A tryptophan on a strand of D-glycerate 2-kinase, from Methylobacteriaceae, sits at the center of the site considered here. A phenylalanine follows it in the chain, with a helix to one side and loops to the other.

The target sequence is: MTGPRYVEEHTAQWRGVSLRIQWEPRFLNTNALAQPGHLQIESTAPRRAPLPITETGYLSWFTAPALVQESGGPVAFVLQWLDAEASGPAWAQAEGDRQQLTLFG

The starting design is a 69-residue minibinder with two helices: SRYDELMREFARVAEEILKLVAQLFDALRRYREAPSEEIAEEIARLRKEILKLDAEHLEIADEIEEVAQ

This is the structural model for those sequences.
Amino acid sequence: MTGPRYVEEHTAQWRGVSLRIQWEPRFLNTNALAQPGHLQIESTAPRRAPLPITETGYLSWFTAPALVQESGGPVAFVLQWLDAEASGPAWAQAEGDRQQLTLFG
Amino acid sequence: SRYDELMREFARVAEEILKLVAQLFDALRRYREAPSEEIAEEIARLRKEILKLDAEHLEIADEIEEVAQ
């Protein structure tokens, strides 16, 4: 791998879940003409708790740096995204699946 | 050169990811305003495609860094 990358490290809370958010606005350490930014989002407490954007509590995701900046930065972007997905179809399905699994317990 | 080919492919995949991400966030907004099964299916399809392209993009990035070293 090349030398050190510029990675922003952030922490946040979403509905009682602690998050670690890493943001790389330029993912490659080169003069690429176009690069998306790269997010890494992890639930840290509860460790690896599911989120509307990831059932396993970890997500690697490329996105537009301009979109992140328009949201007010990587933390604001992620929290707004989590809220949007929590209202959407993926989270409702995951909640139903988890409740079904507890019936086996 | 191989480096030049990889950089072009990286940019092509990056451009596709950025287009699909914009579509995904537009679909999430529309779903919040007026839920429907049609939009839910659109969201699922977009997320699946973006995750596939994300994996491809990481593979290309690794190869670029190997060639550049």

All structures and binding outcomes here are computed, and none has been checked by experiment.

At the start, binder V21, L24, I50 and L51 gather around that tryptophan, target W61, while binder I17, D54, H57 and L58 meet target F62. Binder F25 rests against F77 and W81 on the target helix, and binder R47 forms a salt bridge with target E85. Each step changes the best binder so far, called the parent, and is judged against it.

What happens when the binder takes F10->M/L28->K/Q69->K?

Prediction: This variant is predicted to bind worse. In the parent, binder F10 touches target L28, binder L28 lies against target E85, and the terminal Q69 has no steady partner. The variant cannot be placed reliably on the target, so its contacts are unknown and no single change can be blamed.

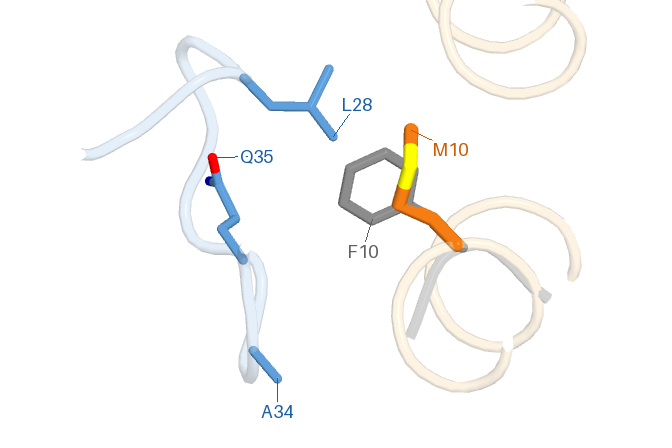
F10->M is shown near target L28, A34 and Q35, with the variant overlaid on the parent's pose, the old side chain gray, the new one orange and target residues blue. Each close-up shows one of several predicted models, with close polar atoms joined by dashes; the text follows the consensus of the predictions, so the two can differ.

How does I50->F, on the second helix, fare?

Prediction: Worse binding is predicted. Binder I50 sits against target W61, and with phenylalanine there the complex has no dependable arrangement. The space beside the tryptophan may suit a compact, branched side chain better than a rigid ring.

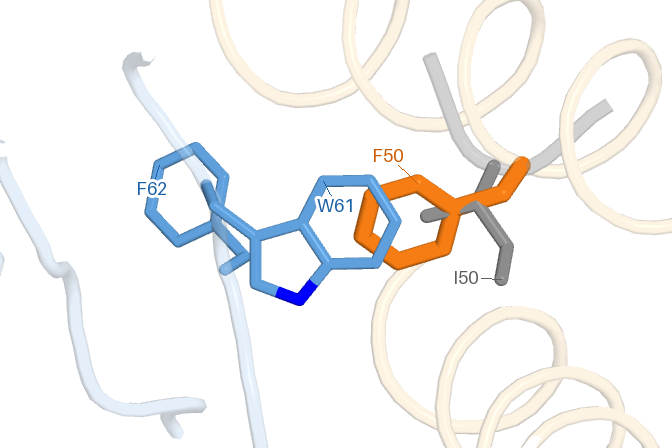
I50->F is shown beside target W61 and F62, with the variant overlaid on the parent's pose.

What about L58->F, farther along the same helix?

Prediction: The design is predicted to bind about as well, and the parent stays. Binder L58 touches target F27 and F62. Another ring is plausible in that aromatic company, but the variant's placement is too uncertain to say whether it joins them.

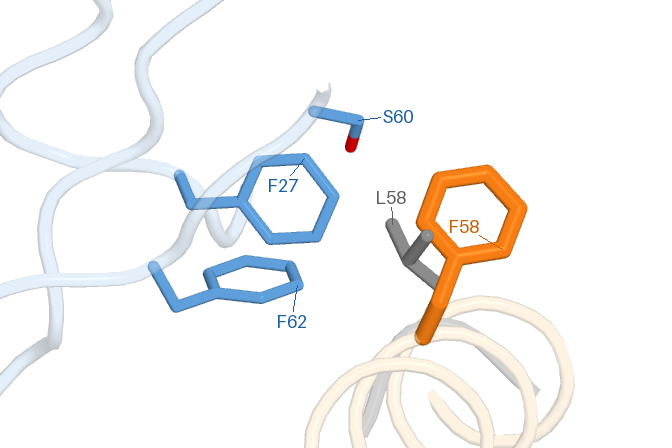
L58->F appears with target F27, S60 and F62.

What does A68->L do, near the binder's C terminus?

Prediction: It is predicted to bind better, and this variant becomes the parent. Neither alanine nor leucine holds a steady contact with the target at this stage, so the contacts do not explain the gain.

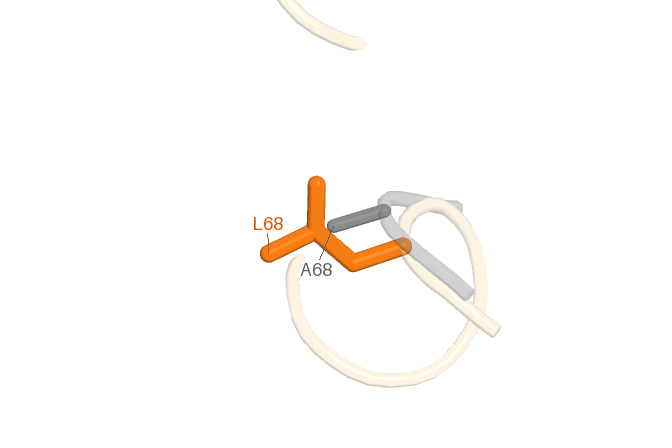
A68->L is shown with the earlier binder overlaid on the variant's pose and no target residue near enough to draw.

How does the first helix respond to M7->Y/L18->A/F25->W?

Prediction: The combination is predicted to bind worse. In the parent, binder M7 only grazes target L28 and T30, binder L18 covers target P36, T63 and A64, and binder F25 meets target F77 and W81. No trustworthy pose emerges for the variant. Alanine could leave a gap and tryptophan could crowd the target helix, but this step cannot separate those effects.

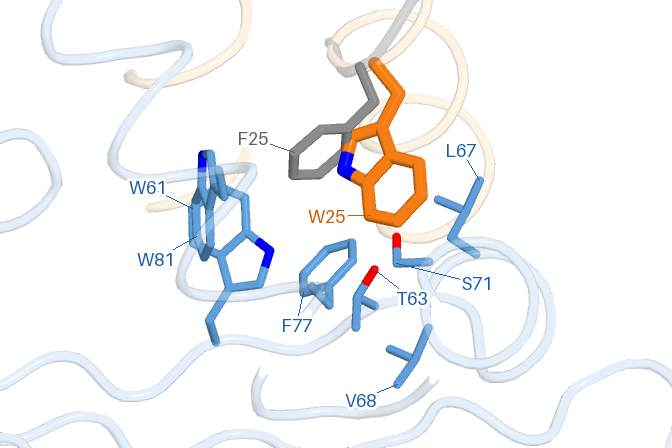
F25->W is shown among target residues including W61, L67, F77 and W81, with the variant overlaid on the parent's pose.

What follows from F25->Q alone?

Prediction: Predicted binding gets worse. The ring that lies against target F77 and W81 gives way to a polar amide, and the binder's position becomes uncertain. This aromatic patch probably favors a ring's broad surface, which glutamine cannot supply.

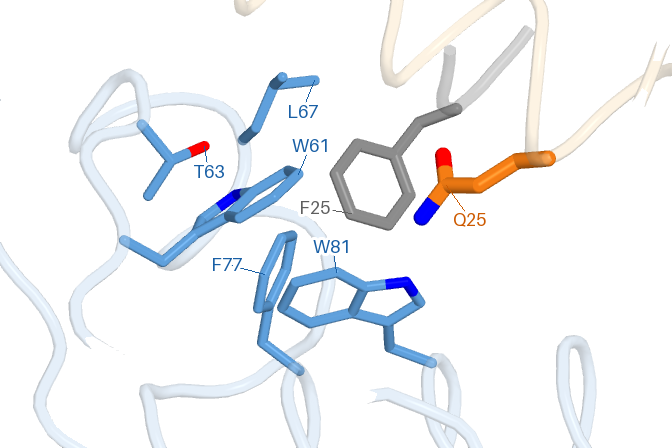
F25->Q appears with target W61, T63, L67, F77 and W81.

What is the effect of A11->N, on the first helix?

Prediction: The binder is predicted to bind worse. Its A11 has no lasting contact with the target, and the asparagine variant yields no reliable complex to inspect. The contacts offer no reason for this result.

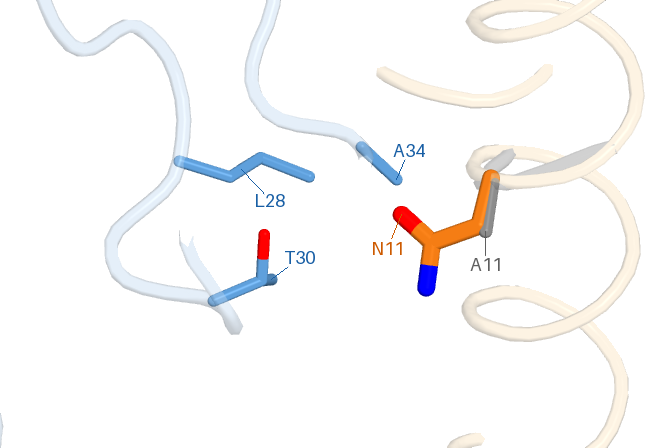
A11->N is shown near target L28, T30 and A34, with the variant overlaid on the parent's pose.

Where does L18->Q leave the design?

Prediction: It comes out worse in predicted binding. Binder L18 spans target P36, T63 and A64, where a loop meets the end of a strand. The glutamine variant has no settled pose, but the two side chains are similar in size, which suggests that leucine's nonpolar character matters here.

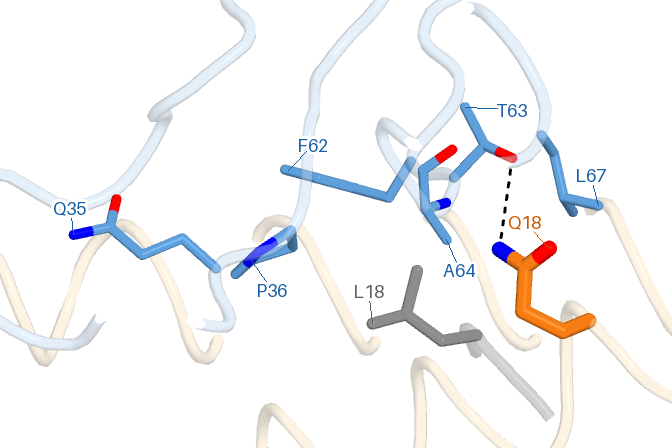
L18->Q appears among target residues including P36, T63 and A64.

What comes of L24->G, within the first helix?

Prediction: This variant is predicted to bind far worse. Binder L24 leans on target W61, and the glycine version cannot be positioned with confidence. Glycine removes the side chain and also tends to destabilize helices, so the change may cost both the contact and the support for neighboring residues.

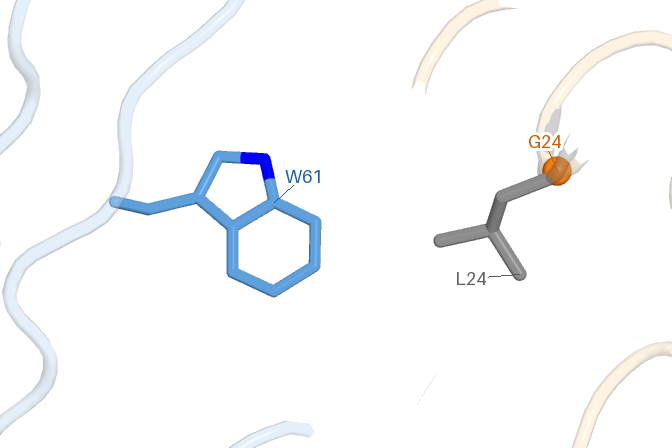
L24->G is shown beside target W61, with the variant overlaid on the parent's pose.

How does H57->L, on the second helix, compare with the parent?

Prediction: Far better binding is predicted, and the change is carried forward. Binder H57 touches target P36 and F62. Leucine keeps only the F62 contact, while binder F10 gains contact with target P36. A likely reading is that this nonpolar patch prefers leucine to a polar imidazole, and that the nearby side chains settle more comfortably around it.

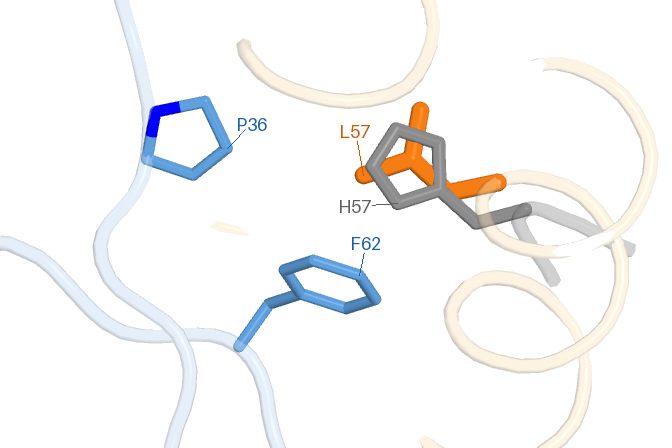
H57->L appears with target P36 and F62.

What do F10->A/L18->E/L28->Y do together?

Prediction: Together they are predicted to bind worse. Binder F10 reaches target F27, L28 and P36, but alanine retains only target L28. Glutamate at binder position 18 keeps target A64 and loses P36 and T63. Tyrosine at binder position 28 preserves contact with target A84 and E85, adds W81, and hydrogen bonds to W81 and E85. Binder R47 and L57 also gain target I53 and P36, respectively. The lost nonpolar packing seems to outweigh these additions, though no change is isolated.

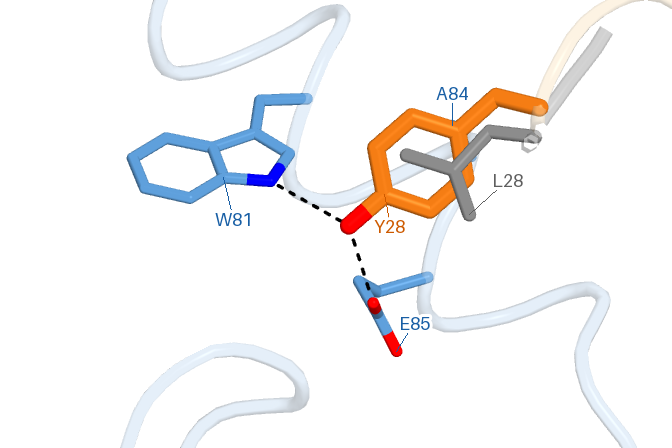
Binder L28->Y appears with target W81, A84 and E85.

What happens with A11->N/L24->F/K48->S?

Prediction: The design is predicted to bind better, and all three changes enter the parent. Binder N11 now touches target A32 and hydrogen bonds to the backbone of target L33 and A34. Binder F24 keeps leucine's contact with target W61 and extends to W81, while position 48 has no steady partner before or after.

Elsewhere, binder Y3 gains a hydrogen bond to the backbone of target M1, binder V21 reaches target T63, and binder F10 trades target L28 for A32. Contacts with target G88 and P89 are lost. The larger ring and the loop hydrogen bonds are both plausible contributors, but neither can claim the credit. A11->N alone is unfavorable in an earlier parent, so any benefit from it seems to depend on its surroundings.

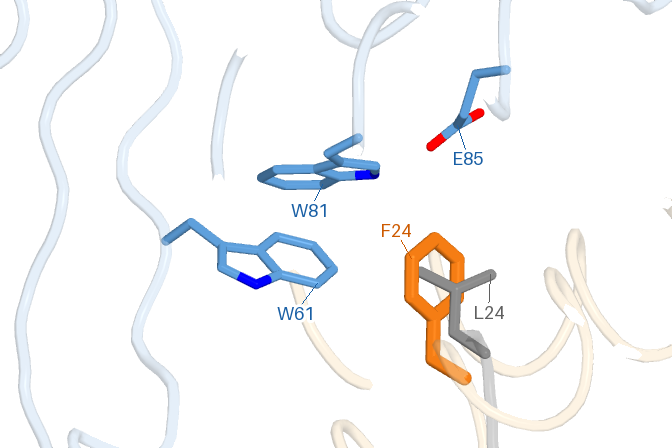
L24->F appears with target W61, W81 and E85.

What does F10->I do in this setting?

Prediction: Predicted binding is about the same, so F10 stays. The phenylalanine touches target F27, A32 and P36, whereas isoleucine meets target L28. Binder L18, L57 and I64 pick up target A34, F27 and M1, respectively, while hydrogen bonds to the backbone of target M1 and L33 disappear. These gains and losses may roughly cancel.

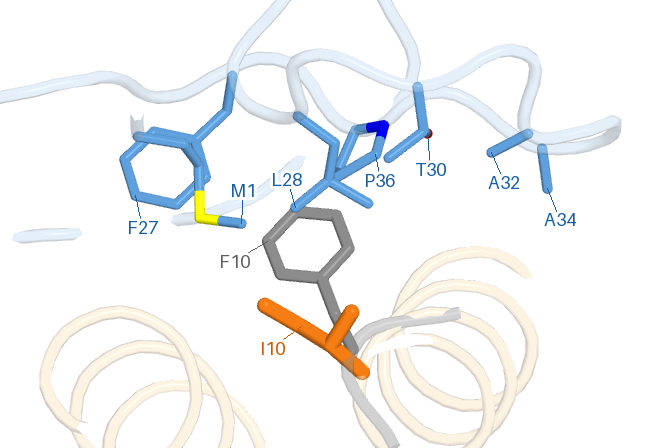
F10->I appears among target residues including F27, L28, A32 and P36.

How does Y3->L, near the binder's N terminus, turn out?

Prediction: It is predicted to bind much like the parent, which is kept. Binder Y3 lies against target M1 and hydrogen bonds to its backbone, while leucine makes no steady contact. That interaction between chain ends apparently contributes little.

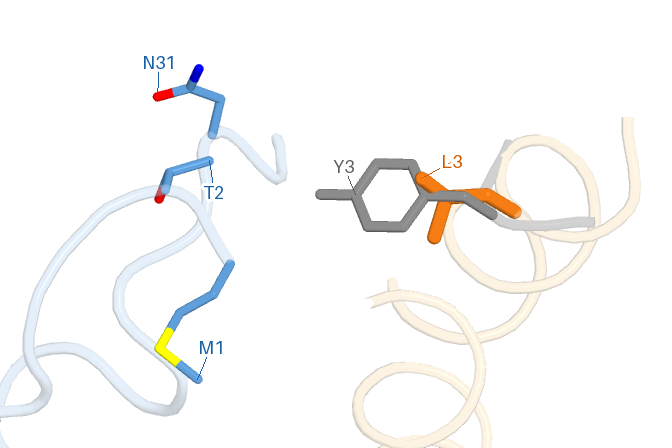
Y3->L appears with target M1, T2 and N31.

What is the result of A14->L/L18->S/I50->E?

Prediction: The variant is predicted to bind far worse. Leucine at binder position 14 keeps alanine's contact with target P36 and adds Q35. Serine at position 18 gives up target P36 and T63 and only brushes A64. Glutamate at position 50 still meets target W61, but puts a charge where isoleucine offers hydrocarbon. Polar groups on these nonpolar patches are a likely cause, although crowding at position 14 cannot be excluded.

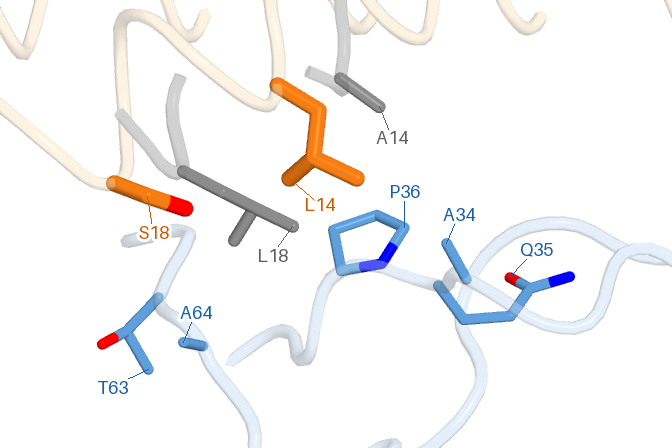
L18->S and A14->L appear with target A34, Q35, P36, T63 and A64.

What does I64->F bring to the second helix?

Prediction: There is little difference in predicted binding, and the change is not kept. Binder I64 just skims target L28, and phenylalanine makes fuller contact, but binder E65 loses its packing against that same residue. One contact may simply replace another at this edge of the site.

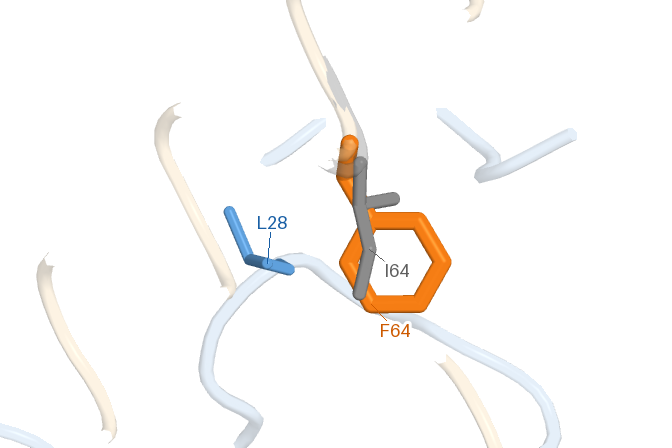
I64->F appears beside target L28.

How does the binder fare with F25->Y?

Prediction: It is predicted to bind about equally well, and F25 remains. Tyrosine preserves the packing against target F77 and W81 and meets target W61 through a hydrogen bond in place of packing. Binder V21 and D54 lose their packing against target W61 and S60, respectively. Set beside the glutamine result, this suggests that a polar group is tolerated here when a ring of about phenylalanine's size carries it.

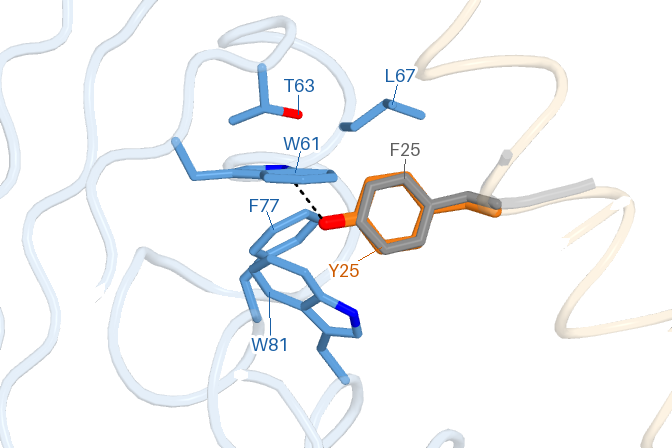
F25->Y appears with target W61, T63, L67, F77 and W81.

The best design overall carries A11->N/L24->F/K48->S/H57->L/A68->L. It is predicted to bind far better than the start, and its interface is modelled with confidence.

Its sequence is: SRYDELMREFNRVAEEILKLVAQFFDALRRYREAPSEEIAEEIARLRSEILKLDAELLEIADEIEEVLQ

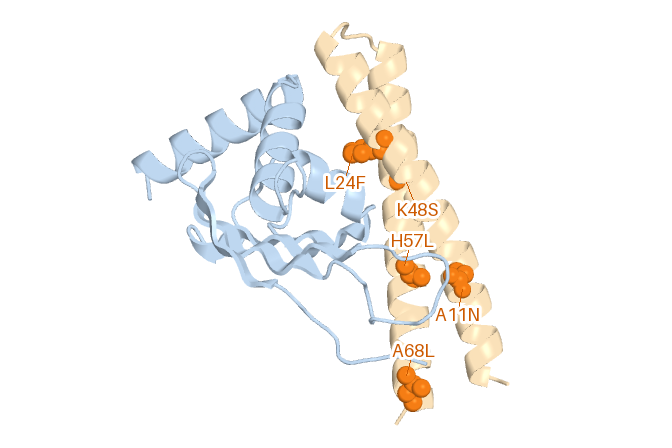
The whole final complex is shown with the target pale blue, the binder pale orange and the side chains that differ from the start as orange spheres.

The predictions favor a binder that covers target W61 and F62 with nonpolar side chains. Binder V21, F24, F25, I50 and L51 surround the tryptophan, and I17, L57 and L58 meet the phenylalanine. Leucine at position 57 has the clearest support from a single change. Position 24 favors a substantial hydrophobic side chain, position 25 phenylalanine or tyrosine against target F77 and W81, position 50 a compact isoleucine, and position 18 leucine over target P36, T63 and A64.

Polar contacts complete the modelled interface. Binder D54 hydrogen bonds to target S60 and the backbone of W61 and F62, binder N11 to the backbone of target L33 and A34, and binder R47 and E65 pair with target E85 and R5, respectively. The separate value of these bonds is not established. Leucine is also favored at binder position 68, where it touches target T2 in the final complex, while positions 3, 10, 58 and 64 each tolerate another hydrophobic residue.

What the predictions disfavor is glycine at binder position 24, glutamine at 18 or 25, and phenylalanine at 50. With less certainty, because the evidence comes from combined changes, they also argue against small or charged side chains at position 18 and a charge at position 50.